# Mutating a nanobody against ribosomal protein uL22

The target is the bacterial large ribosomal subunit protein uL22.

Target sequence: MQMQARYIPSEYRALYRYARISPRKARLVVDVVRNKQVDEALAILSTMPHRAARMVEKVIASALANAIDQQEPDPKKLHVVKIWVDEGPRLKRLRPISRGMATIIQRRMCHIGVHLGYPERG

Starting nanobody sequence: EVQLVESGGGLVQPGGSLTLSCAASGSVFVPYYMAWYRQAPGKKRELVAGIDLYGSTTYADSVKGRFTISRDNAKNSVYLQMNSLRAEDTAVYYCAVSERFSRTPDHWGQGTLVTVSS

Structure prediction before any mutation:
């Protein structure tokens, strides 16, 4: 006889601020794993060579660790129910060009967030 | 970069116990996989025990029932409780982690010597 609440929190969260990855590159990675089961998402990311994939893996693992800390009964069944990339501030860099001259370029950053939960049955 | 610092090694009598500890620092993220390996003189490094983020454990047959691996995600730490130690357990013990979704380690500690001597 189970007396547990049948409503499980739909959101175990993590946020990685100021990731040194352009928002465009990060979005390519997060779009691949949106709505996937967490094990499937991590397996997909592990095969991707992009630096952004390594960061998204870590953000998902952090949300998963939060779920485990909160006594989630079946963490492997969680899905990436929300994942997004916000544009962060830009860093100015000097980049050498020819004849001893340099130009100012801007290096982009982003913020990567994830929620793990169970998908709604539509 | 992740840095791993082992502690708890030493000299112990057969039948004795030791607890090895390893703290992972230099990352704000929790490693997916944490493990202990060992290498005796003249032998290949071998897996002793591993534990993933879900708490699933794996043990070498030679240590089952005597060793217990555990982890503390709040401290980014992994522990190896070694009981009923035998002379054949003498080795350098290495902490290892993977931040990848894999049981293949990508970071290693410096090692701590465990000597079981009668």
């Amino acid at each position: 006889m189970q007396m547990q609440a049948r409503y499980i929190p739909s959101e175990y969260r993590a946020l990685y601020r100021y990731a040194r990855i352009s928002p465009r590159k990060a979005r390519l990675v997060v779009d691949v794993v949106r709505n996937k089961q967490v094990d499937e998402a991590l397996a997909i990311l592990s095969t991707m060579p992009h630096r952004a994939a390594r960061m998204v893996e870590k953000v998902i693992a952090s949300a998963l660790a939060n779920a485990i800390d909160q006594q989630e009964p079946d963490p492997k069944k969680l899905h990436v129910v929300k994942i997004w990339v916000d544009e962060g501030p830009r860093l100015k860099r000097l980049r050498p060009i020819s004849r001893g001259m340099a130009t100012i370029i801007q290096r982009r950053m982003c913020h990567i967030g994830v929620h793990l939960g169970y998908p709604e049955r539509g | 970069e992740v840095q791993l610092v082992e502690s708890g090694g030493g000299l112990v009598q057969p039948g004795g116990s030791l607890t090895l500890s390893c703290a992972a620092s230099g990352s704000v993220f929790v490693p997916y996989y944490m493990a202990w390996y060992r290498q005796a003189p003249g032998k290949k490094r071998e897996l002793v025990a591993g534990i993933d983020l879900y708490g699933s454990t794996t043990y070498a047959d030679s240590v089952k029932g005597r060793f217990t691996i555990s982890r503390d995600n709040a401290k980014n730490s992994v522990y190896l409780q070694m009981n009923s130690l035998r002379a054949e357990d003498t080795a350098v013990y290495y902490c290892a982690v993977s931040e990848r979704f894999s049981r293949t380690p990508d970071h290693w500690g410096q090692g701590t010597l465990v000597t079981v001597s009668s």

All structures and binding outcomes here are computed predictions, not measurements.

## Trial 1: phenylalanine 29 to tyrosine and leucine 53 to valine

The variant with phenylalanine 29 to tyrosine and leucine 53 to valine underperforms the parent sequence, here the starting nanobody, in predicted binding. In the parent, Phe29 of the CDR1 loop rests on target Tyr16 and Lys58, and Leu53 of CDR2 on target Ala61 and Leu64. The variant cannot be placed reliably, and neither mutation can be blamed alone. Both are dropped.

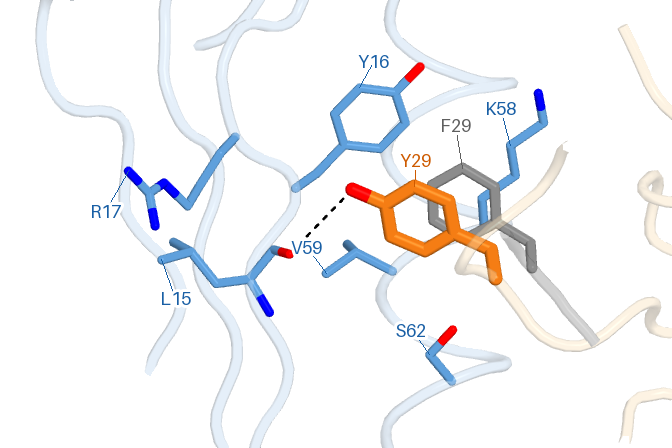
Phenylalanine 29 to tyrosine, with the old side chain gray, the new one orange and target residues, including Tyr16 and Lys58, blue. Each close-up shows one of several predicted models, with close polar atoms joined by dashes; the discussion ignores those that don't recur across predictions.

## Trial 2: tyrosine 54 to arginine and glutamate 99 to lysine

Carrying tyrosine 54 to arginine and glutamate 99 to lysine, the binder is severely impaired in predicted binding, so the parent sequence stays. Its Tyr54, in CDR2, hydrogen-bonds to target Asp39 and lies against Leu64, Pro75 and Lys76, while Glu99 in CDR3 grazes target Lys58. The variant has no dependable pose. Both mutations put positive charge near target lysines, so repulsion is plausible.

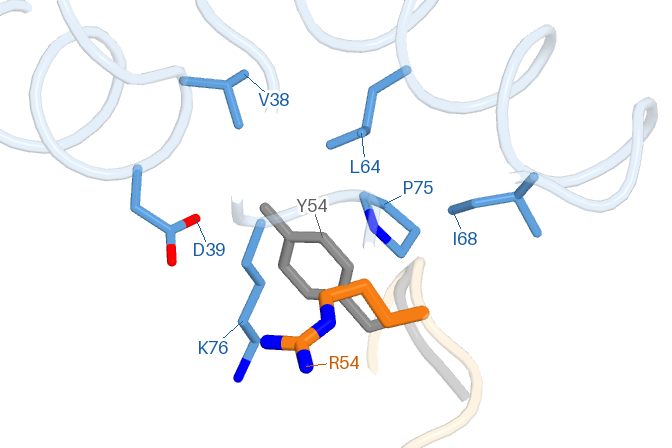
Tyrosine 54 to arginine, overlaid on the parent's pose, near target Asp39, Leu64, Pro75 and Lys76.

## Trial 3: tyrosine 32 to leucine

For tyrosine 32 to leucine, predicted binding is up, and the mutation joins the parent sequence. Tyr32 in CDR1 has no stable contact, whereas Leu32 meets Leu42 and Ala61 on the target's helices. Binder Arg100 loses its salt bridge to target Glu57, but the added hydrophobic packing apparently outweighs that loss.

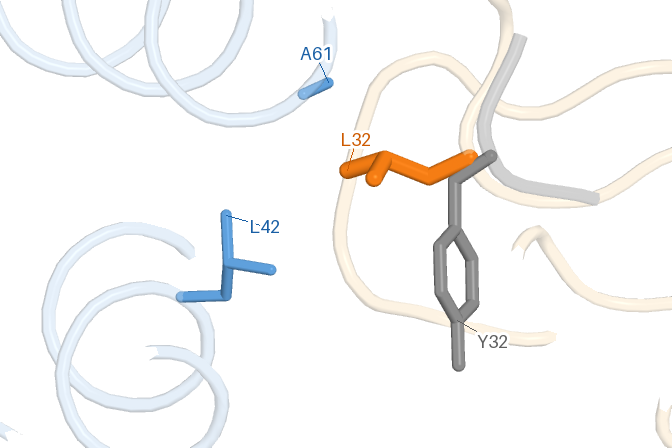
Tyrosine 32 to leucine, with target Leu42 and Ala61.

## Trial 4: proline 31 to leucine

Proline 31 to leucine yields a binder expected to grip about as firmly as the parent sequence, and is not kept. Neither residue holds a target contact from this CDR1 position. Changes elsewhere may cancel: for example, binder Arg100 regains its salt bridge to target Glu57, while binder Glu99 loses one to target Lys58.

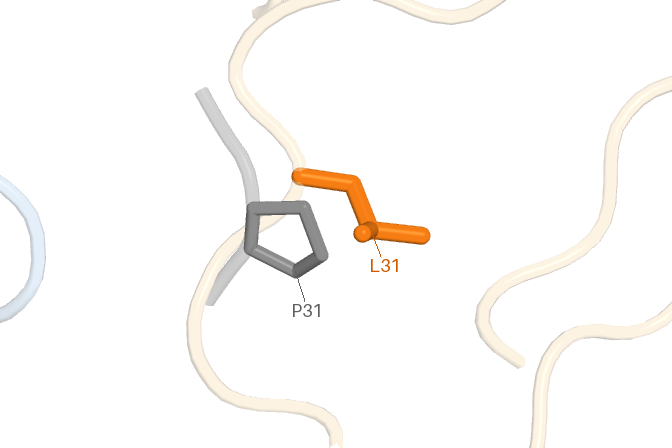
Proline 31 to leucine, with no target residue near enough to draw.

## Trial 5: arginine 100 to tryptophan

The arginine 100 to tryptophan variant falls far below the parent sequence in computed binding and is discarded. Arg100 in CDR3 lies against target Arg54 despite their shared positive charge. Tryptophan removes that charge pairing, yet leaves no trustworthy pose. Its rigid rings may fit poorly where a flexible polar chain is accepted.

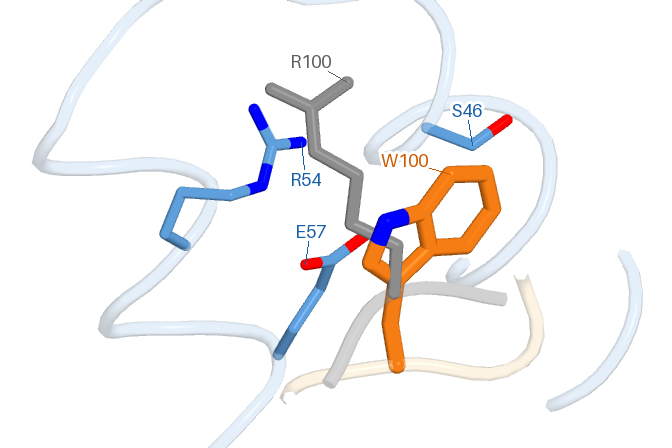
Arginine 100 to tryptophan, with target Ser46, Arg54 and Glu57.

## Trial 6: arginine 100 to aspartate

With arginine 100 to aspartate, the binder is greatly impaired in modelled binding, and the parent sequence stands. A negative charge looks attractive beside target Arg54, but the variant finds no convincing placement. Aspartate may be too short to replace arginine's packing, and target Glu57 could repel it.

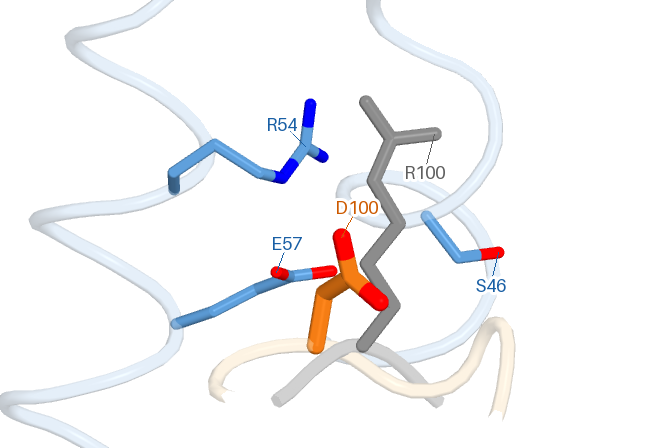
Arginine 100 to aspartate, with target Ser46, Arg54 and Glu57.

## Trial 7: leucine 53 to isoleucine

The call for leucine 53 to isoleucine is that predicted binding is up, making this the new parent sequence. Both side chains sit against target Ala61 and Leu64, so the contacts do not explain the gain. Isoleucine branches closer to the backbone and may fit this helical surface more snugly.

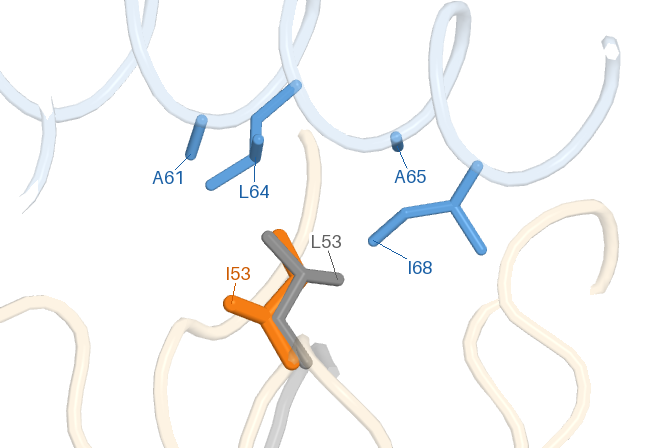
Leucine 53 to isoleucine, with target Ala61, Leu64, Ala65 and Ile68.

## Trial 8: tyrosine 54 to phenylalanine

Tyrosine 54 to phenylalanine gives a predicted grip much like that of the parent sequence and is not adopted here. Without its hydroxyl, the ring loses the hydrogen bond to target Asp39, but keeps its packing partners and adds target Val38 and Leu42. Broader nonpolar contact seems to compensate for the missing bond.

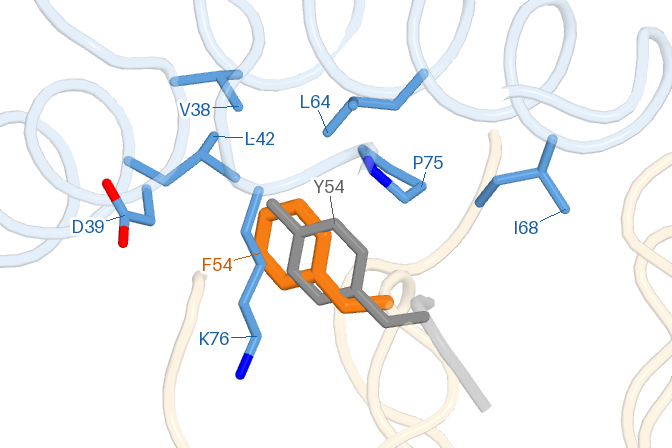
Tyrosine 54 to phenylalanine, with target Val38, Asp39, Leu42, Leu64, Pro75 and Lys76.

## Trial 9: phenylalanine 101 to tyrosine

The phenylalanine 101 to tyrosine variant parallels the parent sequence in predicted binding and is set aside. Phe101 in CDR3 touches target Asp39, Leu42 and Ala43, while Tyr101 retains only Leu42. Binder Tyr54 also loses its packing against target Asp39, though a new contact between framework Asn73 and target Ala65 may help offset these losses.

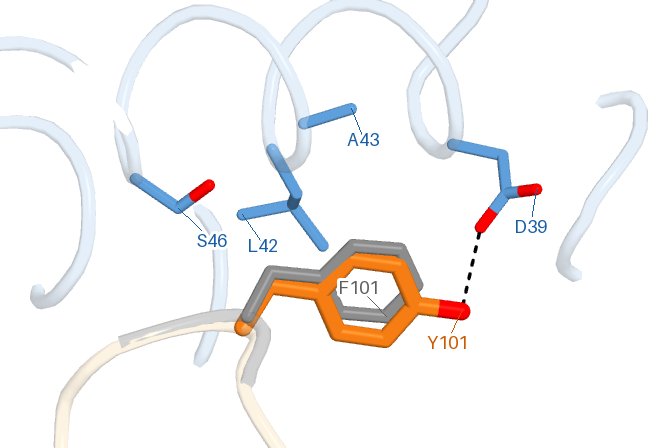
Phenylalanine 101 to tyrosine, with target Asp39, Leu42, Ala43 and Ser46.

## Trial 10: tyrosine 54 to glutamine

Carrying tyrosine 54 to glutamine, the binder is predicted to bind far more weakly than the parent sequence, which is retained. Glutamine could in principle hydrogen-bond to target Asp39, but no reliable pose emerges. Since phenylalanine is tolerated, the ring's packing against target Leu64, Pro75 and Lys76 probably matters more than hydrogen bonding.

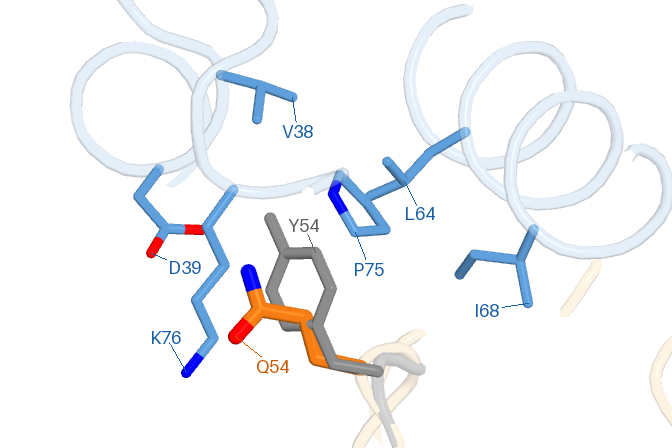
Tyrosine 54 to glutamine, overlaid on the parent's pose, near target Asp39, Leu64, Pro75 and Lys76.

## Trial 11: serine 102 to asparagine

For serine 102 to asparagine, computed binding is essentially flat, and the parent sequence is unchanged. Ser102 in CDR3 has no lasting contact, and Asn102 only brushes target Ser46, while binder Phe101 lets go of target Ala43. Position 102 appears peripheral.

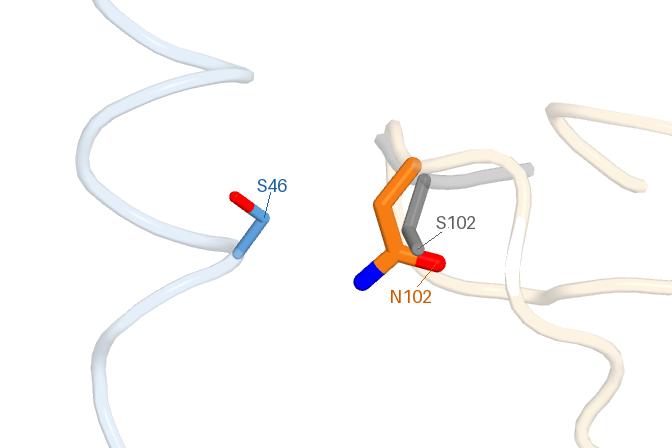
Serine 102 to asparagine, with target Ser46.

## Trial 12: phenylalanine 29 to leucine and isoleucine 53 to tyrosine

Phenylalanine 29 to leucine with isoleucine 53 to tyrosine yields a binder predicted to grip far less firmly than the parent sequence. Neither is kept. The parent's Phe29 contacts target Tyr16 and Lys58, and its Ile53 contacts target Ala61 and Leu64, but the variant's placement is uncertain. Tyrosine may crowd the target helix, although this trial cannot separate the mutations.

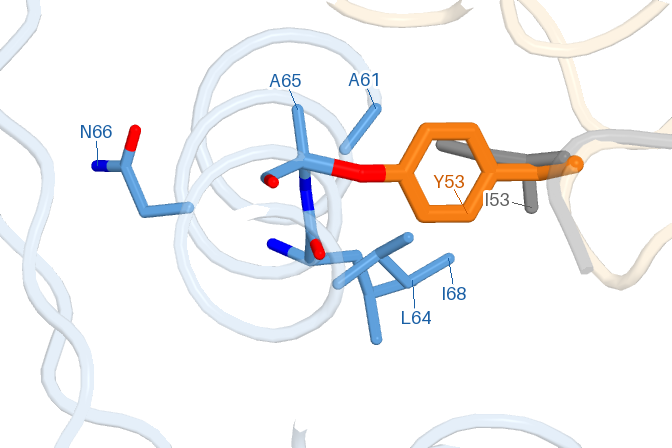
Isoleucine 53 to tyrosine, with target Ala61, Leu64, Ala65, Asn66 and Ile68.

## Trial 13: serine 27 to phenylalanine and isoleucine 53 to tyrosine

The variant with serine 27 to phenylalanine and isoleucine 53 to tyrosine greatly underperforms the parent sequence in modelled binding and is dropped. Ser27 in CDR1 only skims target Lys58 in the parent, and the variant again lacks a credible pose. Tyr53 is shared with the previous trial, making it the likelier culprit, though it is never tested alone.

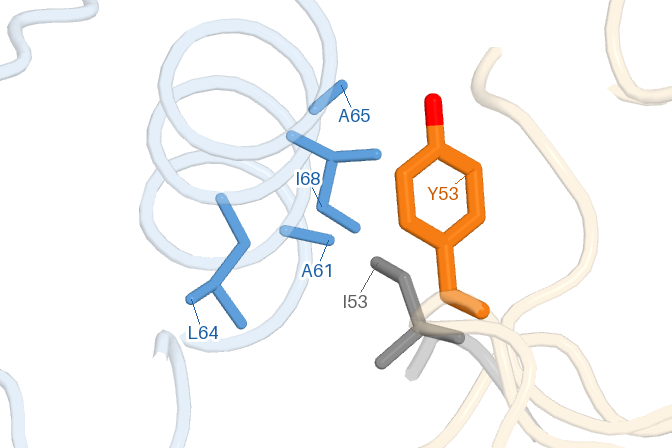
Isoleucine 53 to tyrosine, with target Ala61, Leu64, Ala65 and Ile68.

## Trial 14: arginine 100 to tyrosine

With arginine 100 to tyrosine, the binder is sharply impaired in predicted binding, so the parent sequence stays. Its Arg100 hydrogen-bonds to the backbone of target Ser46. Tyr100 gives up that bond and lies against target Arg54, Glu57 and Lys58, while binder Ile53 and Phe101 gain contacts. Added contacts need not improve a design, and here the lost bond may matter more.

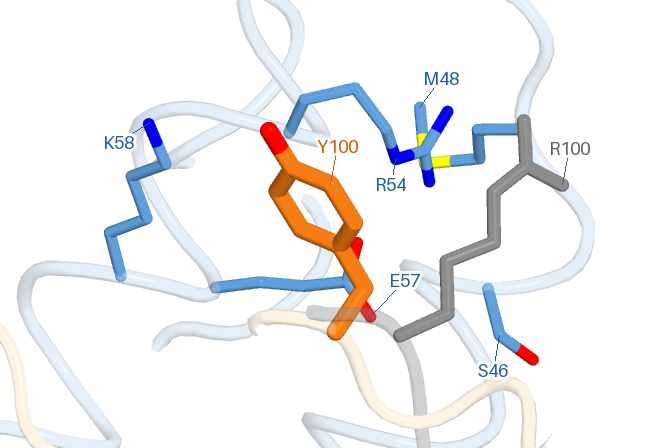
Arginine 100 to tyrosine, with target Ser46, Met48, Arg54, Glu57 and Lys58.

## Trial 15: phenylalanine 29 to glycine and tyrosine 54 to phenylalanine

For phenylalanine 29 to glycine with tyrosine 54 to phenylalanine, predicted binding is up, and both enter the parent sequence. Gly29 gives up the contacts with target Tyr16 and Lys58, while Phe54 again trades its hydrogen bond for packing against target Val38 and Leu42. Binder Leu32 now reaches target Glu57, and binder Asn73 reaches target Ala65.

Phe54 alone was neutral on the same parent, so the gain seems to need Gly29, by itself or in combination. Glycine's flexibility may let CDR1 settle more comfortably.

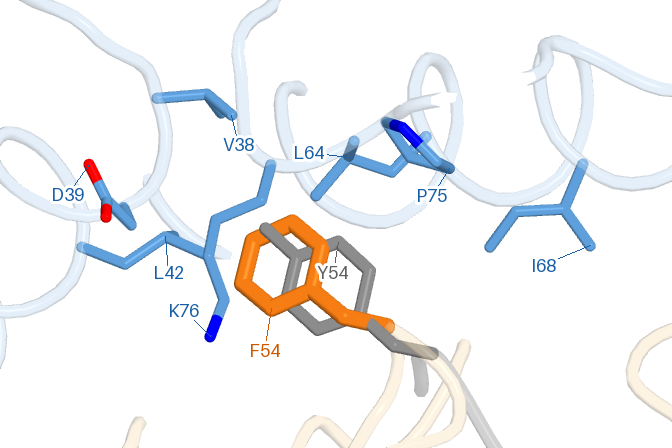
Tyrosine 54 to phenylalanine, with target Val38, Asp39, Leu42, Leu64, Pro75 and Lys76.

## Trial 16: phenylalanine 101 to tyrosine

Phenylalanine 101 to tyrosine yields a binder expected to hold about as firmly as the new parent sequence, and is not kept. Either ring rests on target Leu42, suggesting that the hydroxyl adds little. Binder Asn73 loses contact with target Ala65 at no evident cost.

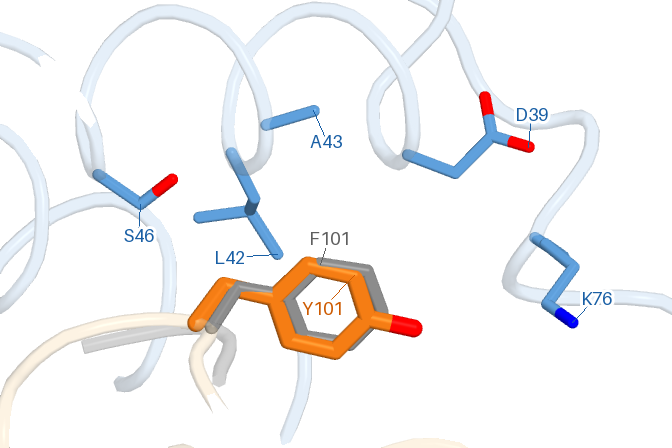
Phenylalanine 101 to tyrosine, with target Asp39, Leu42, Ala43, Ser46 and Lys76.

## Trial 17: arginine 100 to alanine

The arginine 100 to alanine variant trails the parent sequence in predicted binding and is rejected. Ala100 loses the hydrogen bond to the backbone of target Ser46 and only grazes target Arg54 and Glu57. Relieving the like-charge pairing apparently does not repay the loss of arginine's reach and bonding.

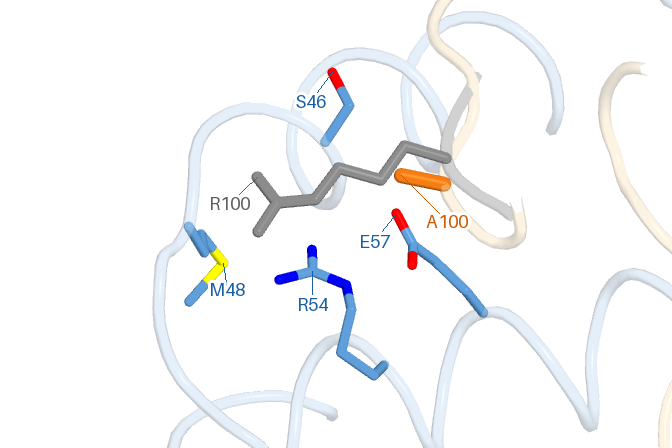
Arginine 100 to alanine, with target Ser46, Met48, Arg54 and Glu57.

## Trial 18: phenylalanine 101 to threonine

Carrying phenylalanine 101 to threonine, the binder is heavily impaired in computed binding, and the parent sequence stands. Thr101 still touches target Leu42 and adds a hydrogen bond to target Ser46. However, binder Arg100 loses its own bond to Ser46, and binder Leu32 leaves target Glu57. An aromatic ring at 101 may help hold the surrounding interface in place.

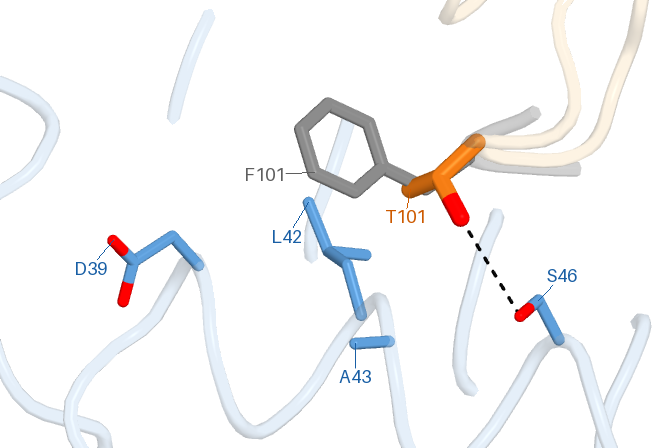
Phenylalanine 101 to threonine, with target Asp39, Leu42, Ala43 and Ser46.

## The resulting design

The best design comes from trial 15 and is predicted to bind far better than the start. It combines phenylalanine 29 to glycine, tyrosine 32 to leucine, leucine 53 to isoleucine and tyrosine 54 to phenylalanine, and its interface is modelled with confidence.

Final sequence: EVQLVESGGGLVQPGGSLTLSCAASGSVGVPLYMAWYRQAPGKKRELVAGIDIFGSTTYADSVKGRFTISRDNAKNSVYLQMNSLRAEDTAVYYCAVSERFSRTPDHWGQGTLVTVSS

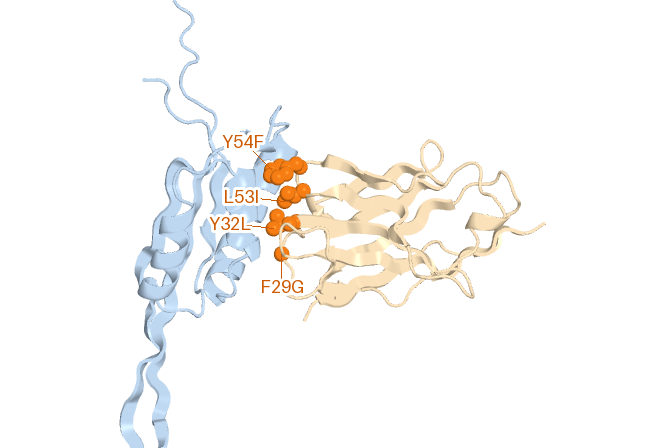
The final complex, with the target pale blue, the binder pale orange and side chains that differ from the start as orange spheres.

## What this target wants from a binder

The predictions favor hydrophobic side chains fitted to the target's helical surface around Leu42, Ala61 and Leu64. On the binder, that means leucine at 32, isoleucine at 53 and an aromatic ring at both 54 and 101. Glycine at 29 is favored alongside Phe54. Binder Val30, Asn73 and the backbone of Ser27 supply further contacts.

At binder position 100, the predictions favor arginine over every replacement tried, probably for its long reach and hydrogen bonding, even beside target Arg54.

They argue against replacing that arginine, against exchanging the rings at 54 or 101 for nonaromatic polar residues and, less certainly, against a bulky tyrosine at 53.